Biochemist: The site on HpaR, the homoprotocatechuate degradation operon regulator from Micrococcaceae, mixes arginines with small polar and hydrophobic side chains. How does a helical minibinder accommodate both charge and grease?

The target sequence is MNATTKVLNPVRITPTRVCNATNTGDLAAELRVAVMKTSRRLRLESSSDTLTAAQYSVLAGLRNKQHTIGELAAGEQITAPSMTRIVKSLLEAEFVTRTISEADARQVLIALTPEGLEAYQQARSQRTAWLALGLEKLDAKDRATLARAAALLQEMSAK

The starting binder, 84 residues long, is DYYLIVERFVSMADIYLDYAEKNFDGEKELLDKADDDYADFHVAYDEYLKADDKEEKKKFKEAEKKFNKFMKSLKKYIEDALKQ

Predicted structure:
Amino acid sequence: MNATTKVLNPVRITPTRVCNATNTGDLAAELRVAVMKTSRRLRLESSSDTLTAAQYSVLAGLRNKQHTIGELAAGEQITAPSMTRIVKSLLEAEFVTRTISEADARQVLIALTPEGLEAYQQARSQRTAWLALGLEKLDAKDRATLARAAALLQEMSAK
Amino acid sequence: DYYLIVERFVSMADIYLDYAEKNFDGEKELLDKADDDYADFHVAYDEYLKADDKEEKKKFKEAEKKFNKFMKSLKKYIEDALKQ
Repeated sequence: MNATTKVLNPVRITPTRVCNATNTGDLAAELRVAVMKTSRRLRLESSSDTLTAAQYSVLAGLRNKQHTIGELAAGEQITAPSMTRIVKSLLEAEFVTRTISEADARQVLIALTPEGLEAYQQARSQRTAWLALGLEKLDAKDRATLARAAALLQEMSAK
Repeated sequence: DYYLIVERFVSMADIYLDYAEKNFDGEKELLDKADDDYADFHVAYDEYLKADDKEEKKKFKEAEKKFNKFMKSLKKYIEDALKQ
């Protein structure tokens, strides 16, 4: 019998992690733990140790169109030098390539390679599958709560 | 290169913390300390990603220090759990 796997048990038996929602300090501490653990689990559910969280996010940003390093940095809210380092790692892995803009030959664009697209799609599929299995075990009320929480967390992160 | 090394720290922290949580039933206070140090490391990692070229080495060393502190706290949790 193994009691240490309760964090990985997708079945909710009782309401847990109840905190005093009127105390923002208590809520902040509980959200910090929950967000950190979920983020770690999403990274671990990817079968590819070849994609860091930063690399995954950049590849996601390139899924529909090419971008400059400046555009990628703005989208990730990090500095251009840091984005250059991430892009350099992706170039070395052959997941992205440099192209020259047809509209402006002075502009260098970053684009997915076929290998980069495949790596992104595999990681996304594995992460989504894990979340979907967990969500399927919740009732509709809890799923709606998570949908609203996700929207609020994204709004808070944009600032 | 600093970036590749710090990304390795993130991967190691994730793997070791997950392993410890799954395989040991130790003192909650010691695990809470490791969780706090894990969070502090991630703050330092985010600060490294925001560093310009002049600050990169400094922010890397801060992230490395926080990573090492996390690993020490996690090891203490595991060692204490094994004594039980």

Structural biologist: We can compare each design with the parent sequence, meaning the best one so far. All structures and binding effects here are computed, not measured, and may be mistaken.

Biochemist: Do the binder mutations Tyr3→His, Asp53→Ala and Glu56→Ala together sacrifice binding strength?

Structural biologist: Yes, predicted strength drops. In the parent, Tyr3 hydrogen-bonds to target Thr52 and rests against Arg85 and Ile86, while both acids form salt bridges with Arg85. The variant has no reliable pose. Alanine cannot pair with arginine, which may matter, but the three effects are inseparable.

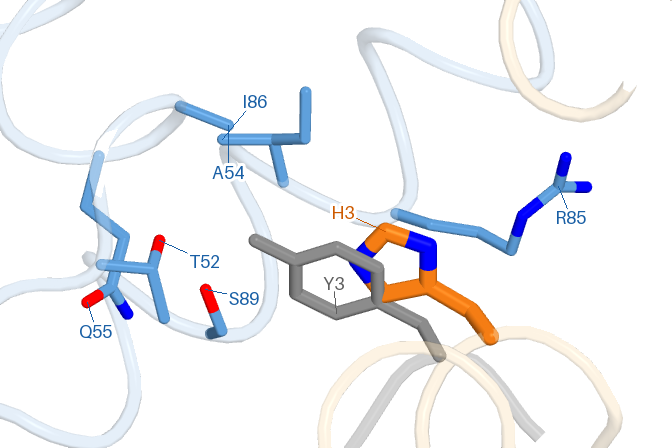
Tyr3→His near target Thr52, Arg85 and Ile86, with the old side chain gray, the new one orange and target residues blue. These views use one predicted model apiece and draw its polar contacts as dashes; a bond that most other predictions lack is treated as absent in the text.

Biochemist: What happens to affinity when Glu7→Tyr, Tyr45→Thr and Leu49→Glu are introduced?

Structural biologist: Predicted affinity falls sharply. In the parent, Glu7 lies against target Thr52, Tyr45 grazes Ala54, and Leu49 has a backbone hydrogen bond to Ser82. The variant cannot be placed with confidence, so the cause stays open.

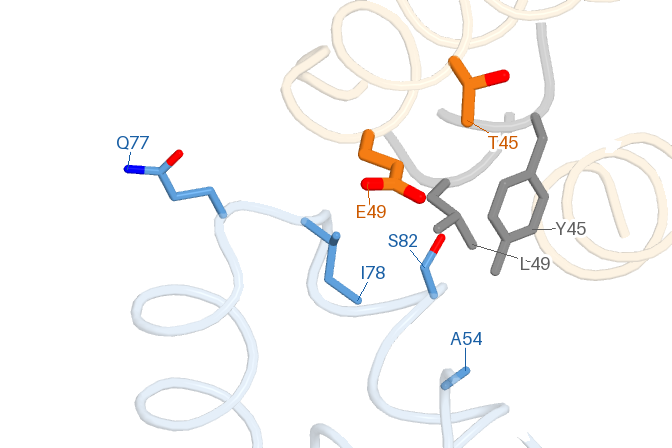
Leu49→Glu and Tyr45→Thr, with target Ala54, Ile78 and Ser82.

Biochemist: Describe the change in predicted affinity from Asp18→Gly, Lys22→Gln and Tyr38→Phe.

Structural biologist: Predicted affinity falls steeply, and the pose is uncertain. Gone are Asp18's salt bridge to target Arg40 and the Tyr38 hydroxyl, the likely hydrogen-bond partner of target Arg43. Glycine may also loosen the first helix. Removing Lys22's positive charge near target Arg41 apparently cannot compensate.

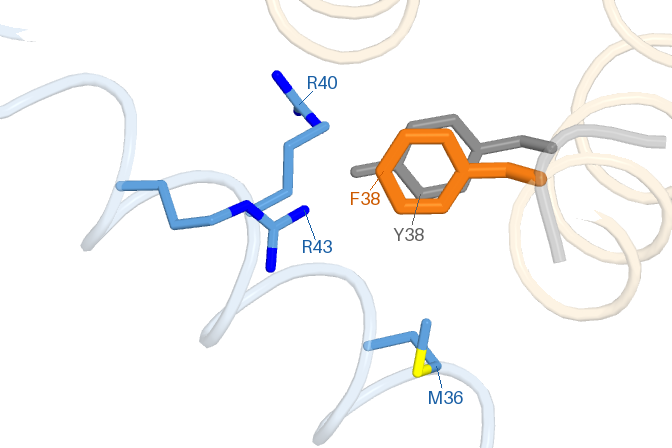
Tyr38→Phe, with target Met36, Arg40 and Arg43.

Biochemist: Does the Asp1→Ser variant lose affinity?

Structural biologist: No, predicted affinity is about the same. Neither residue makes a lasting target contact from this end of the chain. The parent stays unchanged.

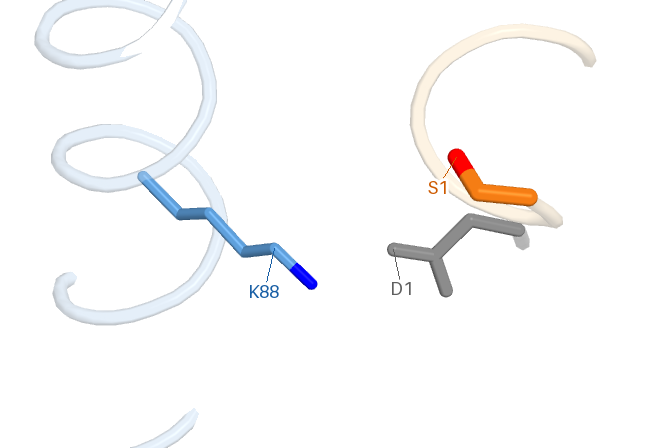
Asp1→Ser, with target Lys88.

Biochemist: Do Tyr38→Trp, Leu49→Val and Glu56→Leu sacrifice binding strength?

Structural biologist: Yes, modelled strength declines, with no dependable pose. Tyr38 normally sits against target Met36 and Arg40 and bonds to Arg43, an arrangement tryptophan may not reproduce. Leucine also cannot replace Glu56's salt bridge to target Arg85. No single mutation can be blamed.

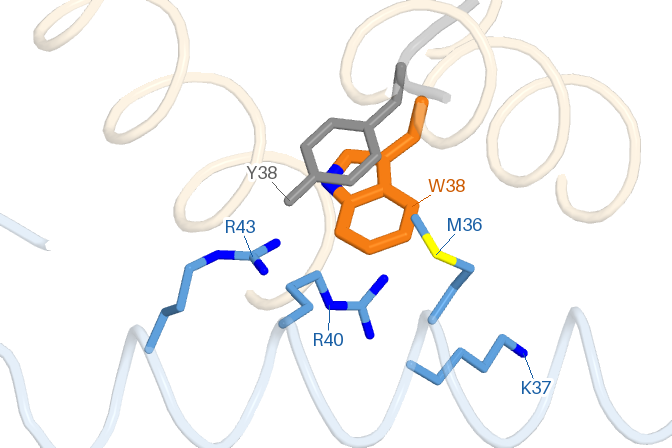
Tyr38→Trp, with target Met36, Arg40 and Arg43.

Biochemist: What happens to affinity with Tyr3→Met, Ser11→His and Ala39→Glu?

Structural biologist: Predicted affinity rises. Met3 gives up the hydrogen bond to target Thr52 but keeps contact with Arg85 and Ile86 and adds Ser82. His11 brushes target Leu44, where serine had no steady partner. Ala39 only skimmed target Arg32 and Met36, whereas Glu39 forms a salt bridge with the first and leans on the second, although binder Tyr38 and His42 lose their packing against Met36. The new charge pair plausibly helps, but the credit is shared. All three mutations enter the parent sequence.

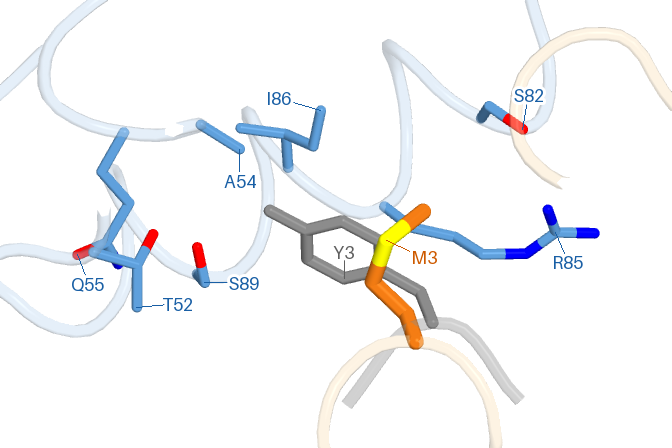
Tyr3→Met, with target Thr52, Ser82, Arg85 and Ile86.

Biochemist: Describe the change in predicted affinity from Tyr45→Arg.

Structural biologist: Predicted affinity rises. Tyrosine grazes target Ala54, and arginine only grazes Ala53 and Ala54. The clearer difference is at binder Glu7, which now nestles against target Thr52 and Ala54 and hydrogen-bonds to the Ala54 backbone. I infer that Arg45 helps position that glutamate. It is carried forward.

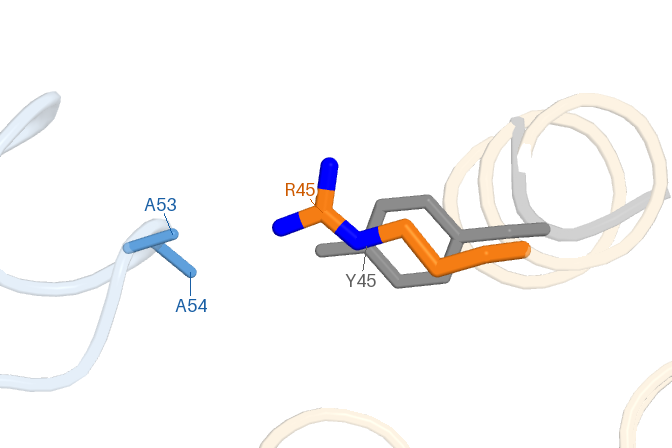
Tyr45→Arg, with target Ala53 and Ala54.

Biochemist: Does the variant with His42→Trp, Asp46→Ser and Leu49→Phe lose affinity?

Structural biologist: No, it is predicted to gain affinity. His42 hardly reaches target Arg43, but Trp42 lies against both Arg43 and Met36. Leu49 by now touches target Ile78, and Phe49 extends that to Ser82 and Ile86, keeping backbone hydrogen bonds with Thr79 and Ser82, while binder Met3 loses Ser82. Position 46 has no steady contact either way. The larger rings probably cover more nonpolar surface, though neither is tested alone. All three mutations join the parent.

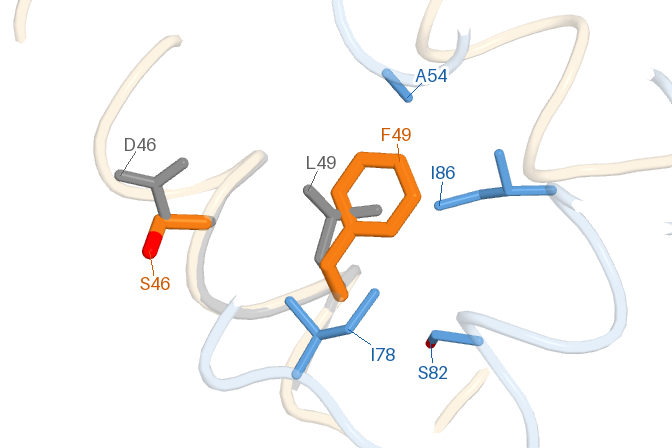
Leu49→Phe and Asp46→Ser, with target Ile78, Ser82 and Ile86.

Biochemist: Does Phe49→Asp sacrifice binding strength?

Structural biologist: Yes, a great deal of predicted strength. Aspartate keeps target Ile78 and the backbone bond with Thr79 but loses Ser82 and Ile86. Binder Glu7 also loses its hydrogen bonds to target Thr52, Ala53 and Ala54. A short, charged side chain seems poorly suited to the space between two isoleucines.

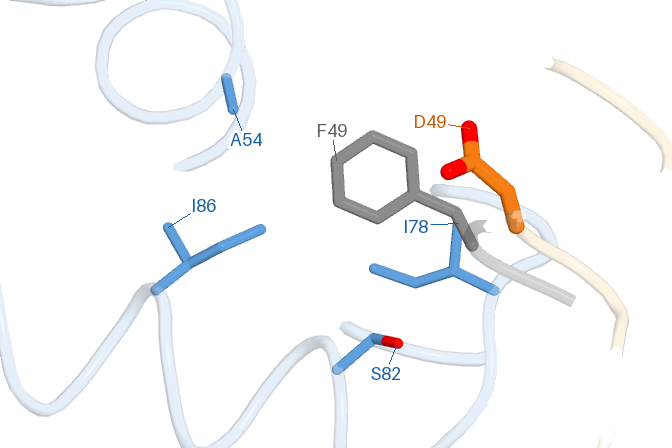
Phe49→Asp, with target Ile78, Ser82 and Ile86.

Biochemist: What happens to affinity when Asp14→Met is introduced?

Structural biologist: Predicted affinity falls sharply. Asp14 sits against target Arg40 and Leu44 and forms a salt bridge with Arg43. Methionine touches Arg43 and Leu44 but cannot pair charges. Binder His11 trades its hydrogen bond to target Ser48 for one to Ser47, and Tyr38 loses target Met36. Even a new salt bridge from binder Asp35 to target Lys37 does not offset this, suggesting that the acid at 14 matters.

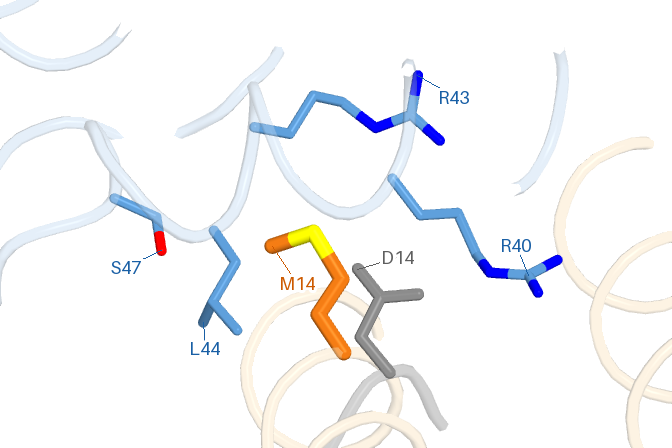
Asp14→Met, with target Arg40, Arg43, Leu44 and Ser47.

Biochemist: Describe the change in predicted affinity from Glu7→Ser.

Structural biologist: Predicted affinity drops heavily. Glu7 hydrogen-bonds to target Thr52 and the backbone of Ala53 and Ala54, where a carboxylate can accept bonds from exposed amides. Serine still touches Thr52 but makes none of those bonds, presumably because it is too short. Binder His11 also loses its bond to target Ser48.

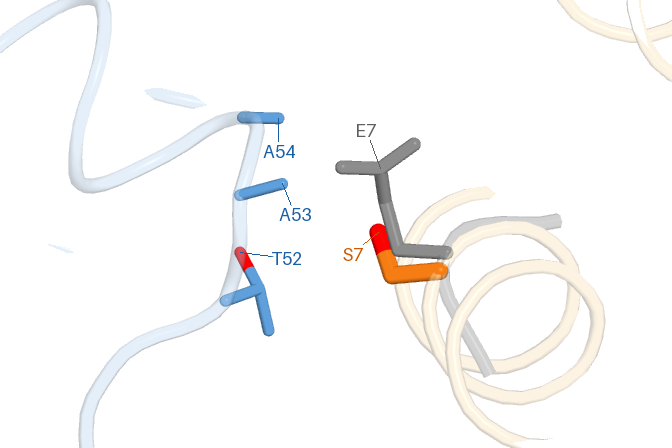
Glu7→Ser, with target Thr52, Ala53 and Ala54.

Biochemist: Does the variant with Asp14→Glu, Arg45→Leu and Tyr48→Leu lose affinity?

Structural biologist: Yes, the predicted loss is large, and no pose is trustworthy. Glutamate keeps the charge that pairs with target Arg43 but lengthens its reach. Leucine at 45 may withdraw support from binder Glu7, while Tyr48 only skims target Ser82 and Arg85 in the parent. We cannot tell whether glutamate alone would be tolerated.

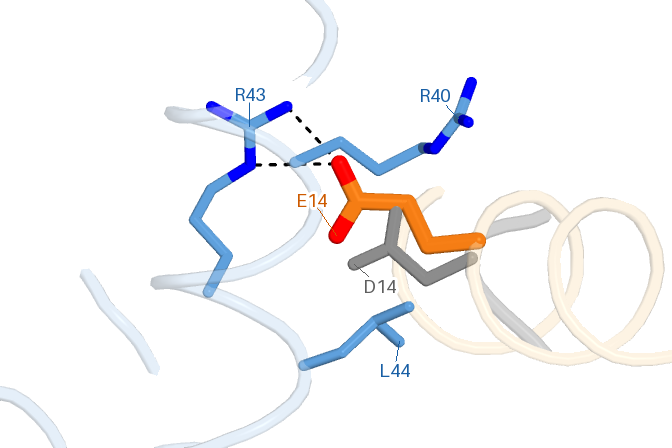
Asp14→Glu, with target Arg40, Arg43 and Leu44.

Biochemist: Do Leu17→Phe, Glu39→Ala and Phe49→Val sacrifice binding strength?

Structural biologist: Yes, computed strength falls a long way, and the binder shifts. Phe17 meets target Arg40 as leucine does, but Ala39 touches Met36 instead of pairing with Arg32, and Val49 retains only Ile78. Binder Met3 also loses target Arg85, and Glu7 loses Thr52. The missing salt bridge and the smaller side chain at 49 may both contribute.

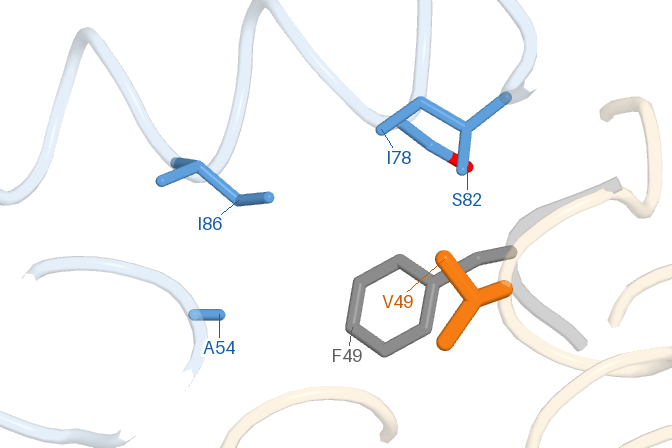
Phe49→Val, with target Ile78, Ser82 and Ile86.

Biochemist: What happens to affinity with Asp14→Tyr, Asp35→Tyr and Phe49→Glu?

Structural biologist: Predicted affinity plunges, and the placement is unreliable. Asp35 only brushes target Lys37 in the parent. The other mutations remove the acid facing target Arg43 and put a charge where the ring meets Ile78 and Ile86. Both echo earlier single mutations, though their shares here are unknown.

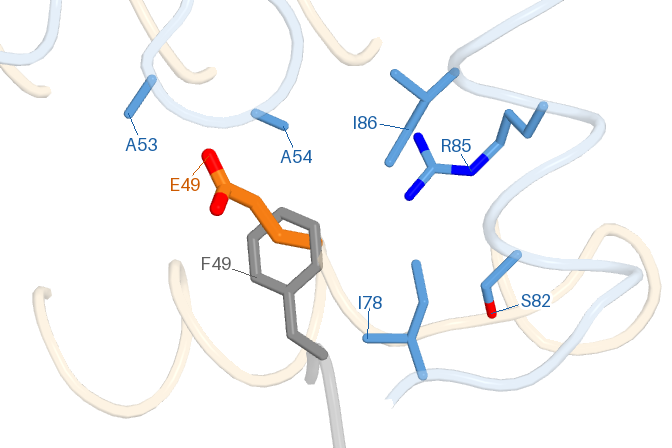
Phe49→Glu, with target Ile78, Ser82, Arg85 and Ile86.

Biochemist: Describe the change in predicted affinity from Arg45→Val.

Structural biologist: Predicted affinity falls steeply. Valine loses only light contact with target Ala53 and Ala54, but binder Glu7 loses its hydrogen bonds to those residues and Thr52. Since arginine also outperforms tyrosine here, its long, positive side chain probably helps hold Glu7 in place.

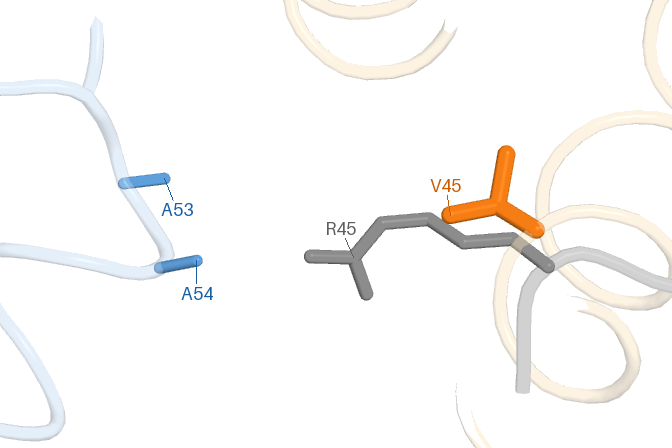
Arg45→Val, with target Ala53 and Ala54.

Biochemist: Does the variant with His11→Glu, Phe49→Ile and Glu56→Lys lose affinity?

Structural biologist: Yes, it is expected to lose a great deal, and its pose is unresolved. In the parent, His11 hydrogen-bonds to target Ser48 and Asp49. Glutamate there could repel that aspartate, and Lys56 could repel target Arg85, its position's former salt-bridge partner. Isoleucine also lacks the ring that reaches target Ile86. Any of these could contribute.

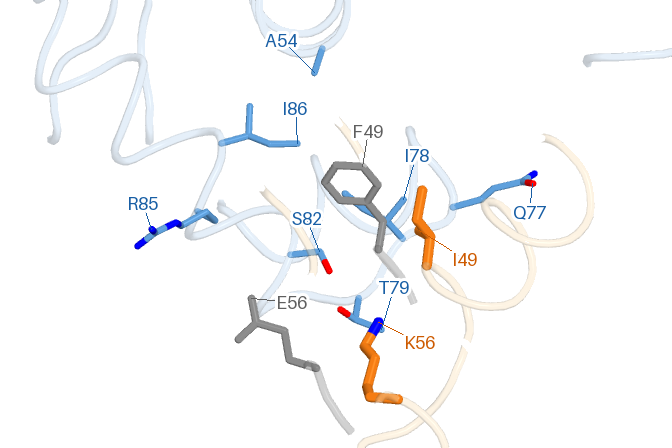
Phe49→Ile and Glu56→Lys, with target Ile78, Ser82, Arg85 and Ile86.

Biochemist: Do Leu17→Asp, Lys22→Val and Lys50→Glu sacrifice binding strength?

Structural biologist: Yes, predicted strength falls sharply, without a credible pose. In the parent, Leu17 rests on target Arg40, Lys22 sits near the like charge of Arg41, and Lys50 skims Gln77 and Thr79. Adding acid and removing a repulsion look sensible beside arginines, so these contacts do not readily explain the result.

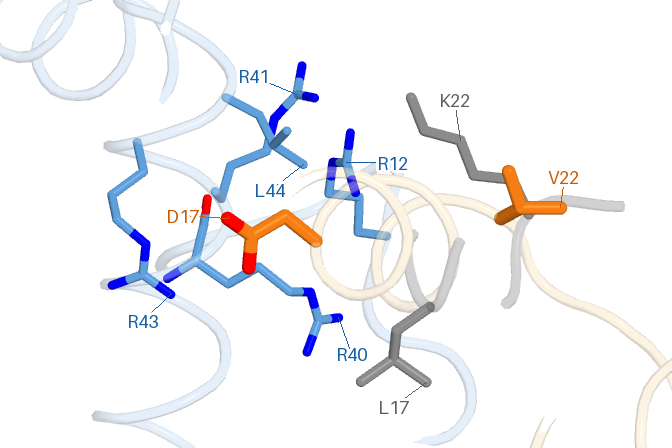
Leu17→Asp and Lys22→Val, overlaid on the parent's pose, with target Arg40, Arg41 and Arg43.

Biochemist: Which design comes out best overall?

Structural biologist: The one combining Tyr3→Met, Ser11→His, Ala39→Glu, His42→Trp, Tyr45→Arg, Asp46→Ser and Leu49→Phe. It is predicted to bind far better than the start, with a confidently modelled interface.

Its sequence is DYMLIVERFVHMADIYLDYAEKNFDGEKELLDKADDDYEDFWVARSEYFKADDKEEKKKFKEAEKKFNKFMKSLKKYIEDALKQ

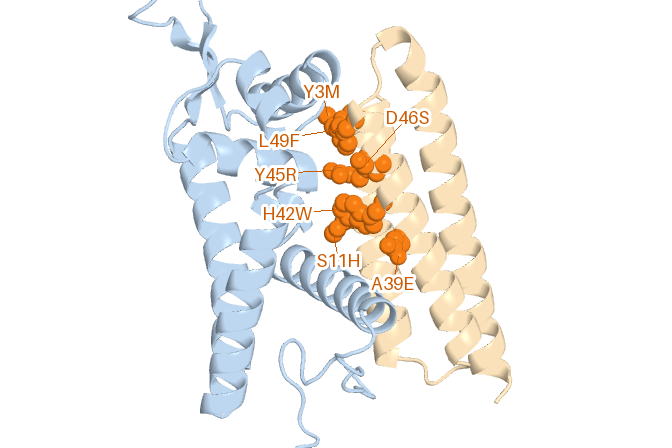
The whole final complex, with the target pale blue, the binder pale orange and side chains that differ from the start as orange spheres.

Biochemist: So what does this target want from a binder?

Structural biologist: The predictions favor acids facing its arginines, hydrogen bonds around its Thr52, and large nonpolar side chains on its hydrophobic patches. Single mutations give the firmest support to binder Asp14 against target Arg43, Glu7 against target Thr52, Ala53 and Ala54, Arg45 as its probable support, and Phe49 between target Ile78 and Ile86.

With less direct evidence, they favor binder Glu39 at target Arg32, Glu21 at Arg40, and Asp53 and Glu56 at Arg85. Binder Tyr38 and Trp42 cover target Met36 and Arg43, Met3 rests on target Arg85 and Ile86, and His11 bonds to target Ser48 and Asp49.

In the binder, they argue against shortening Glu7, neutralizing Asp14 or putting a small acid at 49, and against dropping Arg45 merely because it makes so little direct contact.